The target was a TIGR01244 family protein from Tardibacter chloracetimidivorans, and the starting binder was a 115-residue nanobody. All structures and outcomes described here came from computation, and none was measured in an experiment.

Target sequence: MFKKLDEKTFVAGQIAPADLAEARTTGITLVINNRPDGEAPGQPGGSEIEAAARAAGMDYAAIPVSGGFSMEQVEAMRTALESADGPVLAFCRSGTRSTNLWSLARASMGDSPQSLSEKAAAQGYDLSPLMGALTQLSSKS

Starting nanobody: QVQLVESGGALVQPGGSLRLSCAASGFISRFPLMRWYRQAPGKEREWVAGMFANIPSPSYEDSVKGRFTISRDDARNTVYLQMNSLKPEDTAVYYCNVKNRGDYWGQGTQVTVSS

Modelled complex:
């Protein structure tokens, strides 16, 4: 269910409040919601997920992504990743937006685009459309 | 290394307001995650509010939403908790916390809401 991108970061598609017990036992310390509220009928609200995460002893951040990515979102993701003292779980509808934003944030921290692409591909996520942006972010760090 | 010093706790009447401050020292100015906790006598420490440095939406425990506001002043290296419409249930020692690969805590400041 949770797909491990690196030692610190897991991604998933849409989670439910009940999944937060598993997240806690996996060692997750921070839940990052990359999905805007109201994208689909029956979608759990972000506030509902937050309440469950905090009840399980995890922190929570909402960094919603719709369409492209802004530098504000990349910096927010970097900040969230840097704040955590253990593994994080980021989710959206399918995990794709969360994986993409993770890769942009990691590149801004200096990770190589090739290494990021390999980690994402191992979990079924294709970063090839982002390689130009990843290269630029990685070179500026 | 972060050292945190809270101030601003006082005795106030119900309906009153206070602003708590948390001055940080001993490091470069950015805090990735800042939180306020409180602990009433005989109770466990509970989370009250939190904010990430670059995420515009602060978070609040349900019972304080609309009454409390967390904020930061990076130039002064300080975190604030503005507390309005105070209730006796808000009586507690309030702790500032910074999370950066571990937890850093201040000593706490006492807030007492009583007539």

Residues are numbered sequentially along each chain, not by an antibody scheme. Every swap was made in the binder, and target residues are identified as such.

The starting design sat across a surface of helices, strands and loops. In CDR2, Phe52 lay against target Tyr60, Ala61, Ala80 and Ser83, and Ile55 against target Ile63 and Ala76. Asn54 and Ser59 formed hydrogen bonds to target Thr79 and Glu50, respectively. In CDR1, Pro32 rested on target Ser83 and Arg35 formed a salt bridge with target Asp59. Framework Trp47 met target Arg54, while in CDR3, Lys99 paired with target Asp85 and Asp103 lay nearby. This design was the first running best.

## Variant 1: Leu33 and Gly102

The first variant had phenylalanine in place of Leu33 and aspartate in place of Gly102. Leu33, in CDR1, had grazed target Asp59 and Ser83, and Gly102, in CDR3, had grazed target Asp85. The pair was predicted to weaken binding and was dropped. No reliable pose emerged. Extra bulk or an acid near target Asp85 could have been responsible, but the effects could not be separated.

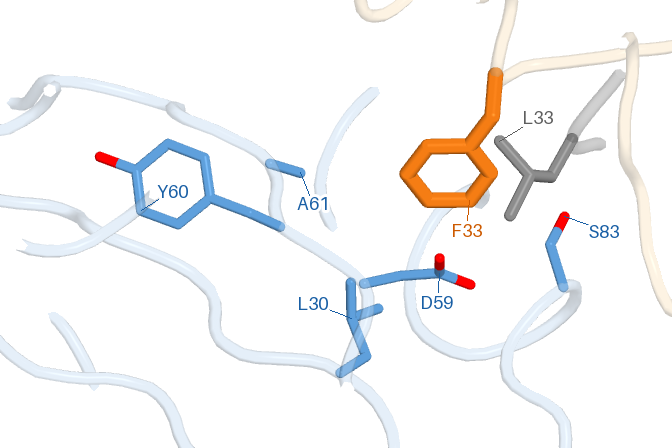
Phenylalanine in place of Leu33 near target Leu30, Asp59, Tyr60, Ala61 and Ser83, with the old side chain gray, the new one orange and target residues blue. Only one of the repeated predictions is pictured each time, with dashes for its possible hydrogen bonds; the text goes by what most predictions agree on, which may be fewer bonds.

## Variant 2: Arg35

Serine in place of Arg35 altered the CDR1 partner of target Asp59. The variant came out behind in the prediction and was set aside. Its placement was uncertain, plausibly because a short, neutral serine cannot supply the salt bridge.

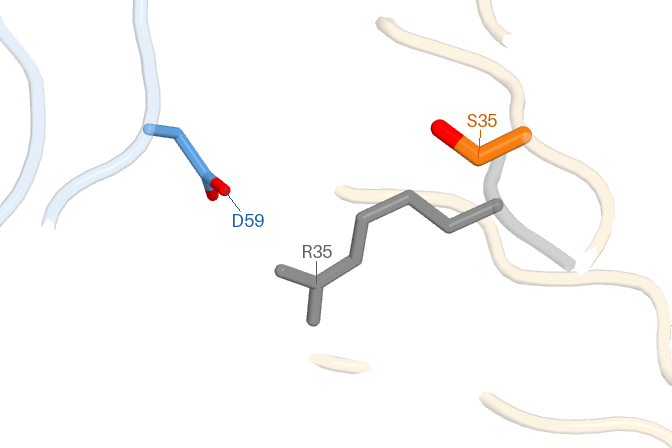
Serine in place of Arg35, with target Asp59.

## Variant 3: Gly102

Arginine in place of Gly102 added a long, positive side chain where the loop had brushed target Asp85. Predicted binding weakened, and glycine stayed. The complex could not be modelled with confidence despite the complementary charge, so the loop may have needed glycine's small size or flexibility.

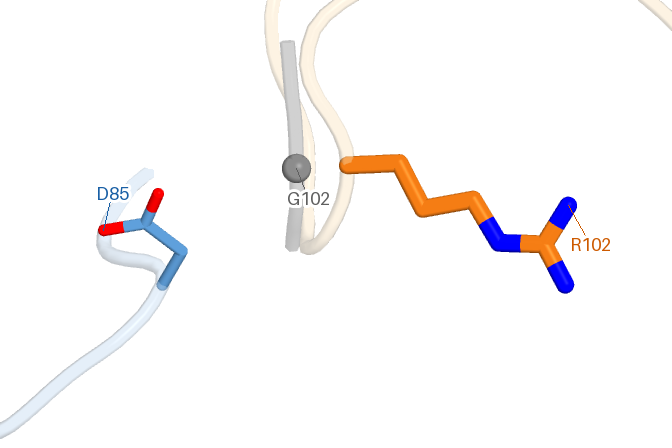
Arginine in place of Gly102, overlaid on the earlier design's pose, with target Asp85.

## Variant 4: Leu33

Isoleucine in place of Leu33 changed the shape of a residue at the margin of target Asp59 and Ser83. It fell behind the starting design in the prediction and was discarded. No dependable pose was found, which leucine's slight contacts did not explain.

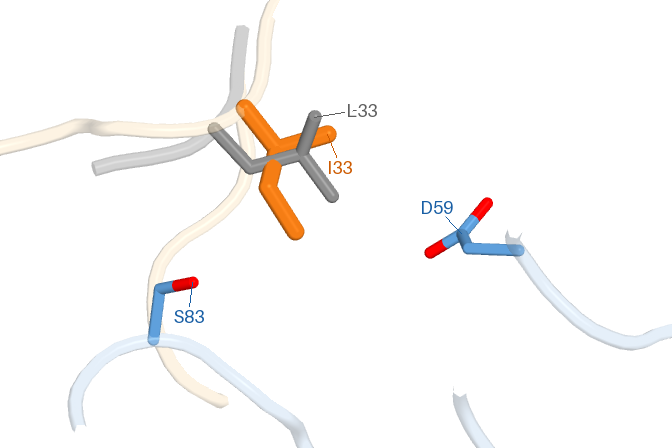
Isoleucine in place of Leu33, with target Asp59 and Ser83.

## Variant 5: Phe52

Tryptophan in place of Phe52 enlarged the CDR2 ring that lay on target Tyr60, Ala61, Ala80 and Ser83. The swap was predicted to strengthen binding, and this variant became the running best.

Trp52 packed against target Leu30, Ala61 and Ala80 and formed a hydrogen bond to the backbone of target Tyr60. Binder Arg101 gained packing and a backbone hydrogen bond with target Ser83, while Asn54 replaced Ile55 against target Ala76. The indole probably suited this largely nonpolar patch by covering more of it and offering a hydrogen-bond donor that phenylalanine lacks.

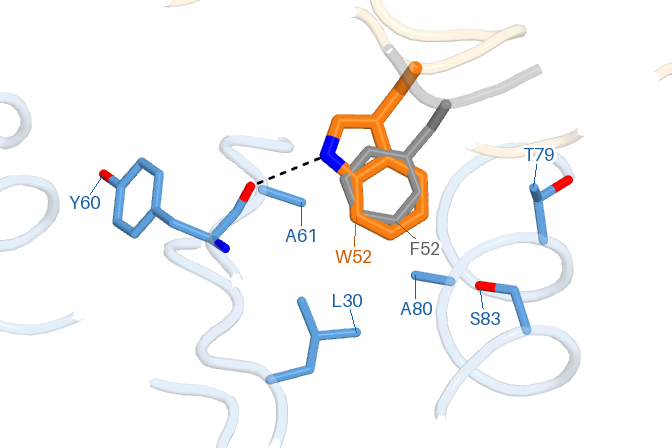
Tryptophan in place of Phe52, among target Leu30, Tyr60, Ala61, Thr79, Ala80 and Ser83.

## Variant 6: Arg35

Serine in place of Arg35, which still paired with target Asp59, was tested alongside Trp52. The variant came out far behind the running best in the prediction and was dropped. Again the pose was unreliable, suggesting that the larger ring could not compensate for the salt bridge.

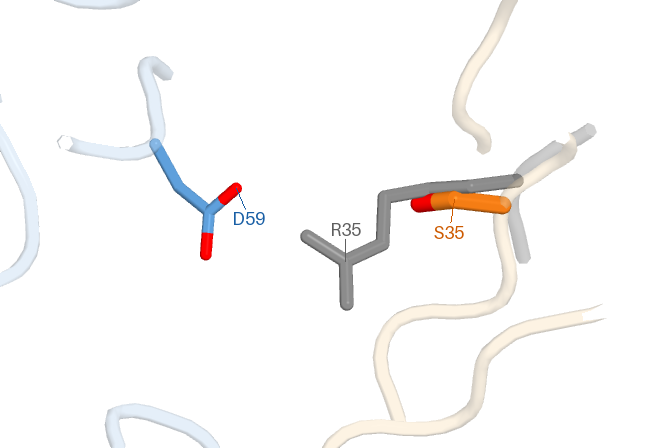
Serine in place of Arg35, beside target Asp59.

## Variant 7: Leu33

Valine in place of Leu33 shortened a side chain that now only skimmed target Asp59. This was predicted to weaken binding greatly, so leucine remained. The binder had no well-defined placement. Valine and isoleucine both branch close to the backbone and may have disturbed the shape of CDR1.

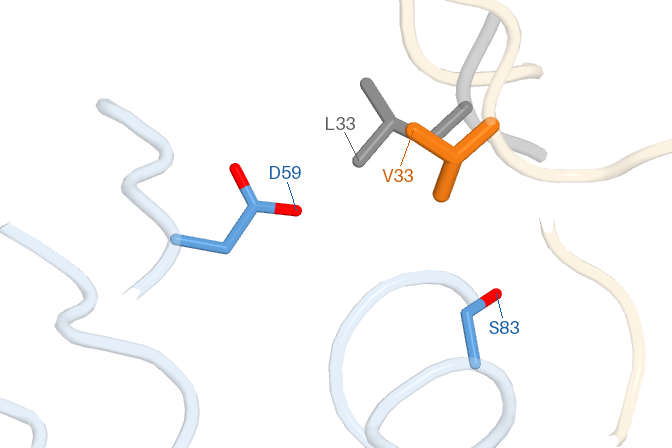
Valine in place of Leu33, with target Asp59 and Ser83.

## Variant 8: Pro32

Leucine in place of Pro32 replaced the rigid CDR1 residue resting on target Ser83. The prediction put the variant far behind, and it was not kept. No trustworthy pose resulted. Proline's constraint on the loop may have mattered in this particular design.

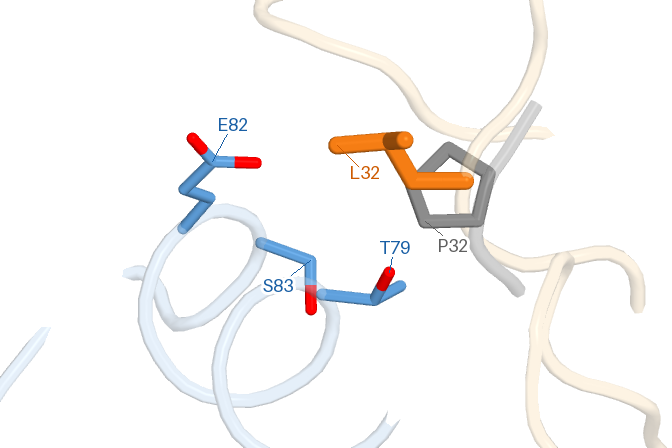
Leucine in place of Pro32, with target Thr79, Glu82 and Ser83.

## Variant 9: Pro32 and Gly102

Leucine in place of Pro32 was combined with arginine in place of Gly102. Proline had touched target Ser83, and glycine now had a backbone hydrogen bond with target Asp85. Predicted binding was much weaker, and neither swap was retained. The pose was unresolved, as it had been with each swap separately.

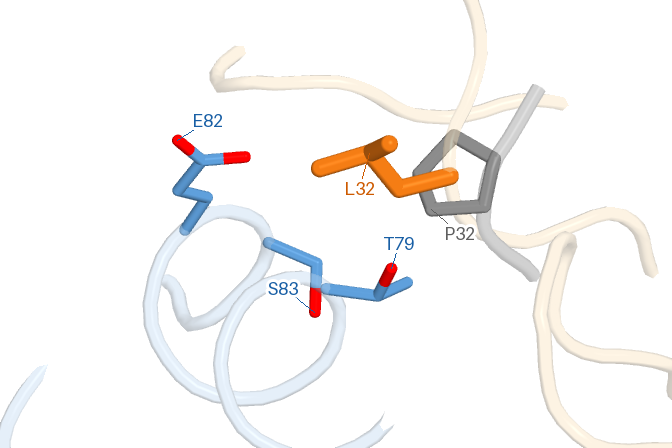
Leucine in place of Pro32, near target Thr79, Glu82 and Ser83.

## Variant 10: Asp103

Asparagine in place of Asp103 neutralized a CDR3 acid close to the similarly charged target Asp85. The variant came out behind in the prediction and was discarded. Asn103 made no lasting target contact. Binder Ile55 regained target Ala76, but Arg101 lost its packing and backbone hydrogen bond with target Ser83. A shift in CDR3 may have outweighed any relief from repulsion.

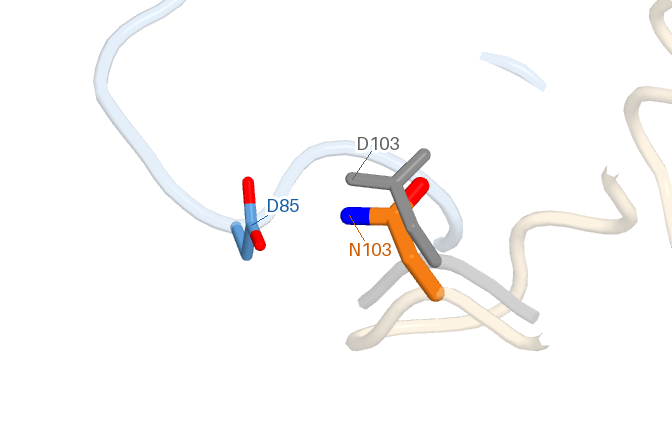
Asparagine in place of Asp103, with target Asp85.

## Variant 11: Ser57 and Asn100

This variant carried threonine in place of both Ser57 and Asn100. The CDR2 serine had no consistent target contact, and the CDR3 asparagine lightly touched target Ser83. Together they were predicted to weaken binding sharply, and both were dropped. No reliable complex was obtained, and the sparse original contacts offered no explanation.

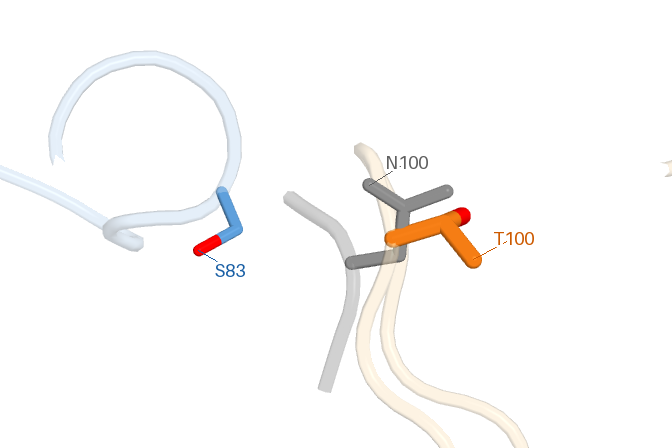
Threonine in place of Asn100, with target Ser83.

## Variant 12: Asn100 and Arg101

Threonine in place of Asn100, which grazed target Ser83, was paired with glycine in place of Arg101. The arginine had packed on target Ser83 and formed hydrogen bonds to the backbones of target Glu82 and Ser83, though it lay near the positive target Lys8. The variant landed far behind in the prediction and was set aside. Its pose was uncertain. Losing arginine's contacts may have contributed, but the threonine could also have mattered.

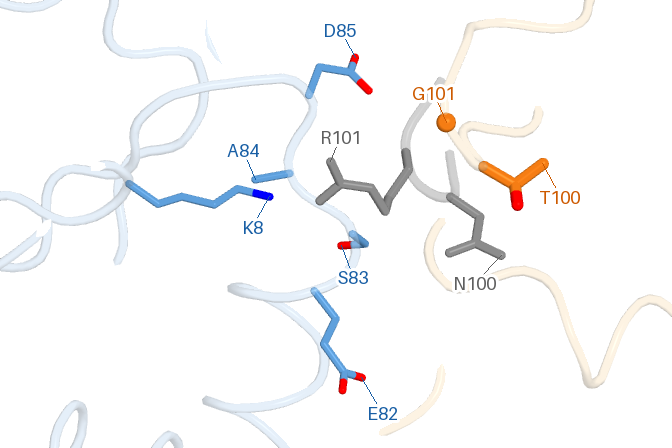
Glycine in place of Arg101 and threonine in place of Asn100, with target Lys8, Glu82, Ser83, Ala84 and Asp85.

## Variant 13: Ser59 and Asp103

Arginine in place of Ser59 was combined with glycine in place of Asp103. The CDR2 serine had formed a hydrogen bond to target Glu50, and the aspartate had sat near target Asp85. The pair was predicted to strengthen binding greatly and was carried into the new running best.

Arg59 packed against target Glu50 and formed a salt bridge with it. Gly103 had no persistent target contact, and binder Pro32 shifted from target Ser83 to Thr79. Both the new charge pair and the removal of an acid could have helped, although asparagine at 103 had shown that losing the charge need not be enough.

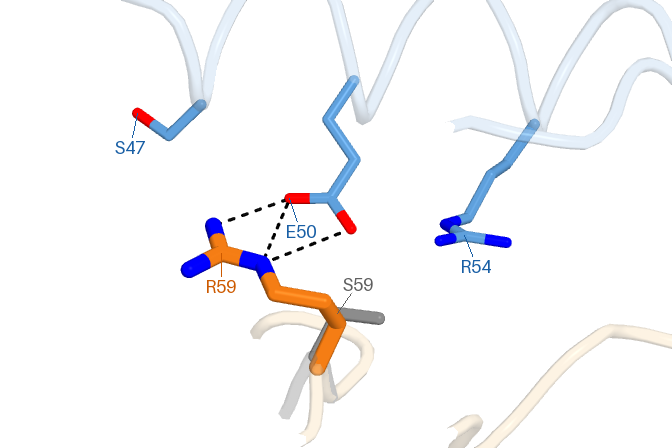
Arginine in place of Ser59, with target Ser47, Glu50 and Arg54.

## Variant 14: Arg101

Glycine in place of Arg101 was next tested alone, removing a side chain that met target Glu82 and Ser83 near target Lys8. Predicted binding weakened, so arginine stayed. Gly101 kept the backbone hydrogen bond with target Ser83 but lost the packing there and the bond to target Glu82. Those contacts apparently outweighed any repulsion from the lysine.

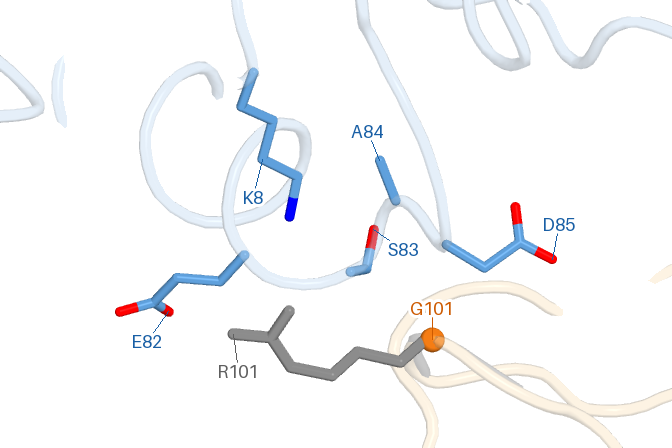
Glycine in place of Arg101, with target Lys8, Glu82, Ser83, Ala84 and Asp85.

## Variant 15: Pro32

Leucine in place of Pro32 was revisited, with the proline now resting on target Thr79. The variant came out ahead in the prediction and became the running best.

Leu32 spanned target Thr79 and Ser83, and binder Arg35 gained a salt bridge with target Asp85. Trp52 traded its contact with target Ala80 and its bond to the target Tyr60 backbone for packing on target Tyr60 and Thr79, while Leu33 left target Asp59. Leucine's reach probably suited this helix face only once Arg59 and Gly103 were present, given its earlier results.

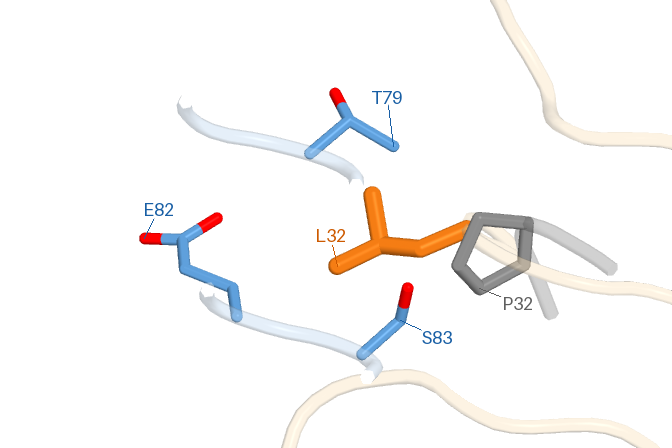
Leucine in place of Pro32, alongside target Thr79, Glu82 and Ser83.

## Variant 16: Ile55

Valine in place of Ile55 trimmed the CDR2 residue then lying against target Ile63 and Ala76. The swap was predicted to weaken binding and was not kept. Val55 touched only target Ala76, and binder Lys99 lost its packing on target Ser83. Valine was probably too short to fill this hydrophobic site.

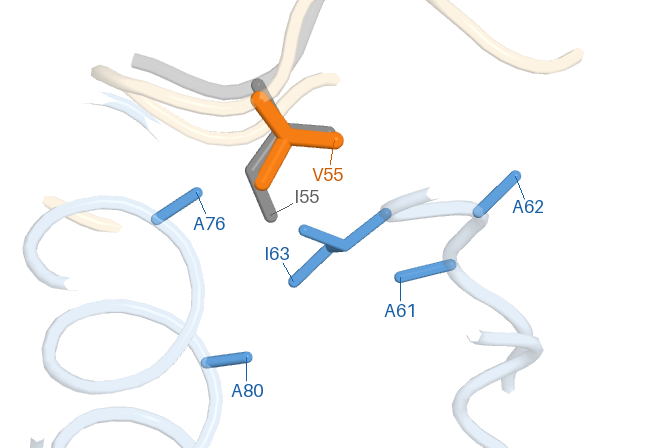
Valine in place of Ile55, with target Ala61, Ala62, Ile63, Ala76 and Ala80.

## Variant 17: Arg59 and Lys99

Glutamate in place of Arg59 accompanied leucine in place of Lys99. Arginine had paired with target Glu50 and packed on target Tyr60, near the positive target Arg54. Lysine had paired with target Asp85 and packed on target Ser83. The prediction placed this variant far behind, and it was dropped. No credible pose remained. Giving up the salt bridges and facing target Glu50 with an acid were likely causes, though neither swap was isolated.

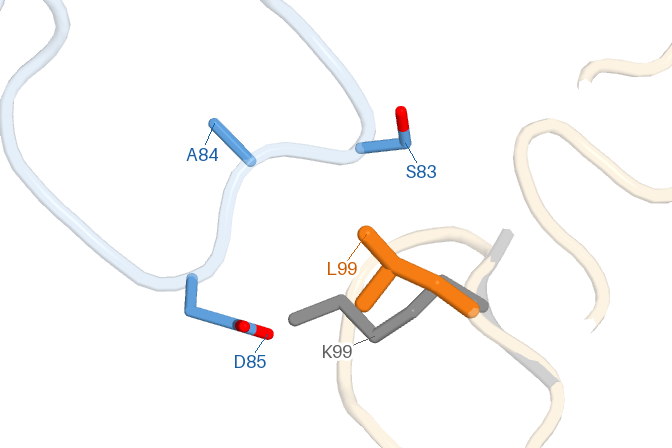
Leucine in place of Lys99, overlaid on the earlier design's pose, with target Ser83, Ala84 and Asp85.

## Variant 18: Arg59

Serine in place of Arg59 restored the original residue where arginine had engaged target Glu50 and Tyr60. This was predicted to weaken binding greatly, and arginine was retained. Ser59 made only a hydrogen bond to target Glu50. Binder Trp52 regained target Ala80 but lost its packing on target Tyr60 and Thr79 and a hydrogen bond to target Ser83. Arg59 thus appeared to matter in its own right, probably both as a charge partner and by helping seat the tryptophan.

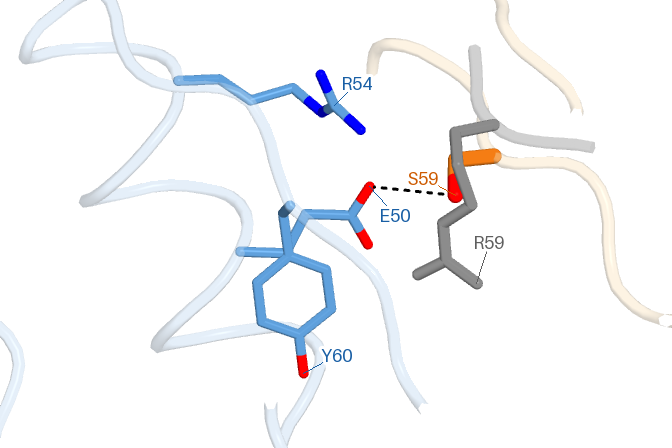
Serine in place of Arg59, with target Glu50, Arg54 and Tyr60.

## The best design and the target's preferences

Variant 15 was the overall best, carrying Leu32, Trp52, Arg59 and Gly103. Its interface was modelled with confidence, and it came out far ahead of the starting design in the prediction.

Final nanobody: QVQLVESGGALVQPGGSLRLSCAASGFISRFLLMRWYRQAPGKEREWVAGMWANIPSPRYEDSVKGRFTISRDDARNTVYLQMNSLKPEDTAVYYCNVKNRGGYWGQGTQVTVSS

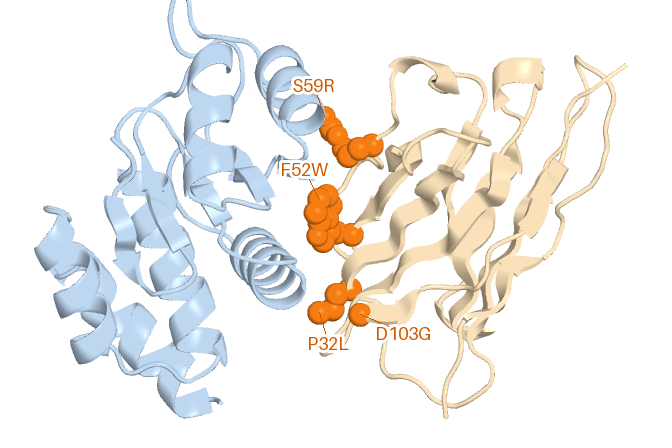
The whole final complex, with the target pale blue, the binder pale orange and side chains that differ from the start as orange spheres.

The predictions favored a nonpolar center flanked by positive charges. At the center, they favored tryptophan at binder position 52, covering target Leu30, Asp59, Tyr60, Ala61 and Thr79 and hydrogen bonding to target Ser83, and isoleucine at 55, long enough to reach target Ile63. Around it, binder Arg59 met target Glu50, Arg35 met target Asp59 and Asp85, and Lys99 also met target Asp85. Binder Trp47 on target Arg54 and Asn54 on target Thr79 persisted but were never varied. Leucine at 32 was favored only after Arg59 and Gly103 were in place.

The predictions argued against shortening binder Arg35, Ile55, Arg59 or Arg101, and against isoleucine or valine at 33. They also disfavored arginine at 102 and asparagine at 103, so making the binder more positive was not enough. The favored charges were long, basic side chains positioned to reach a particular target acid.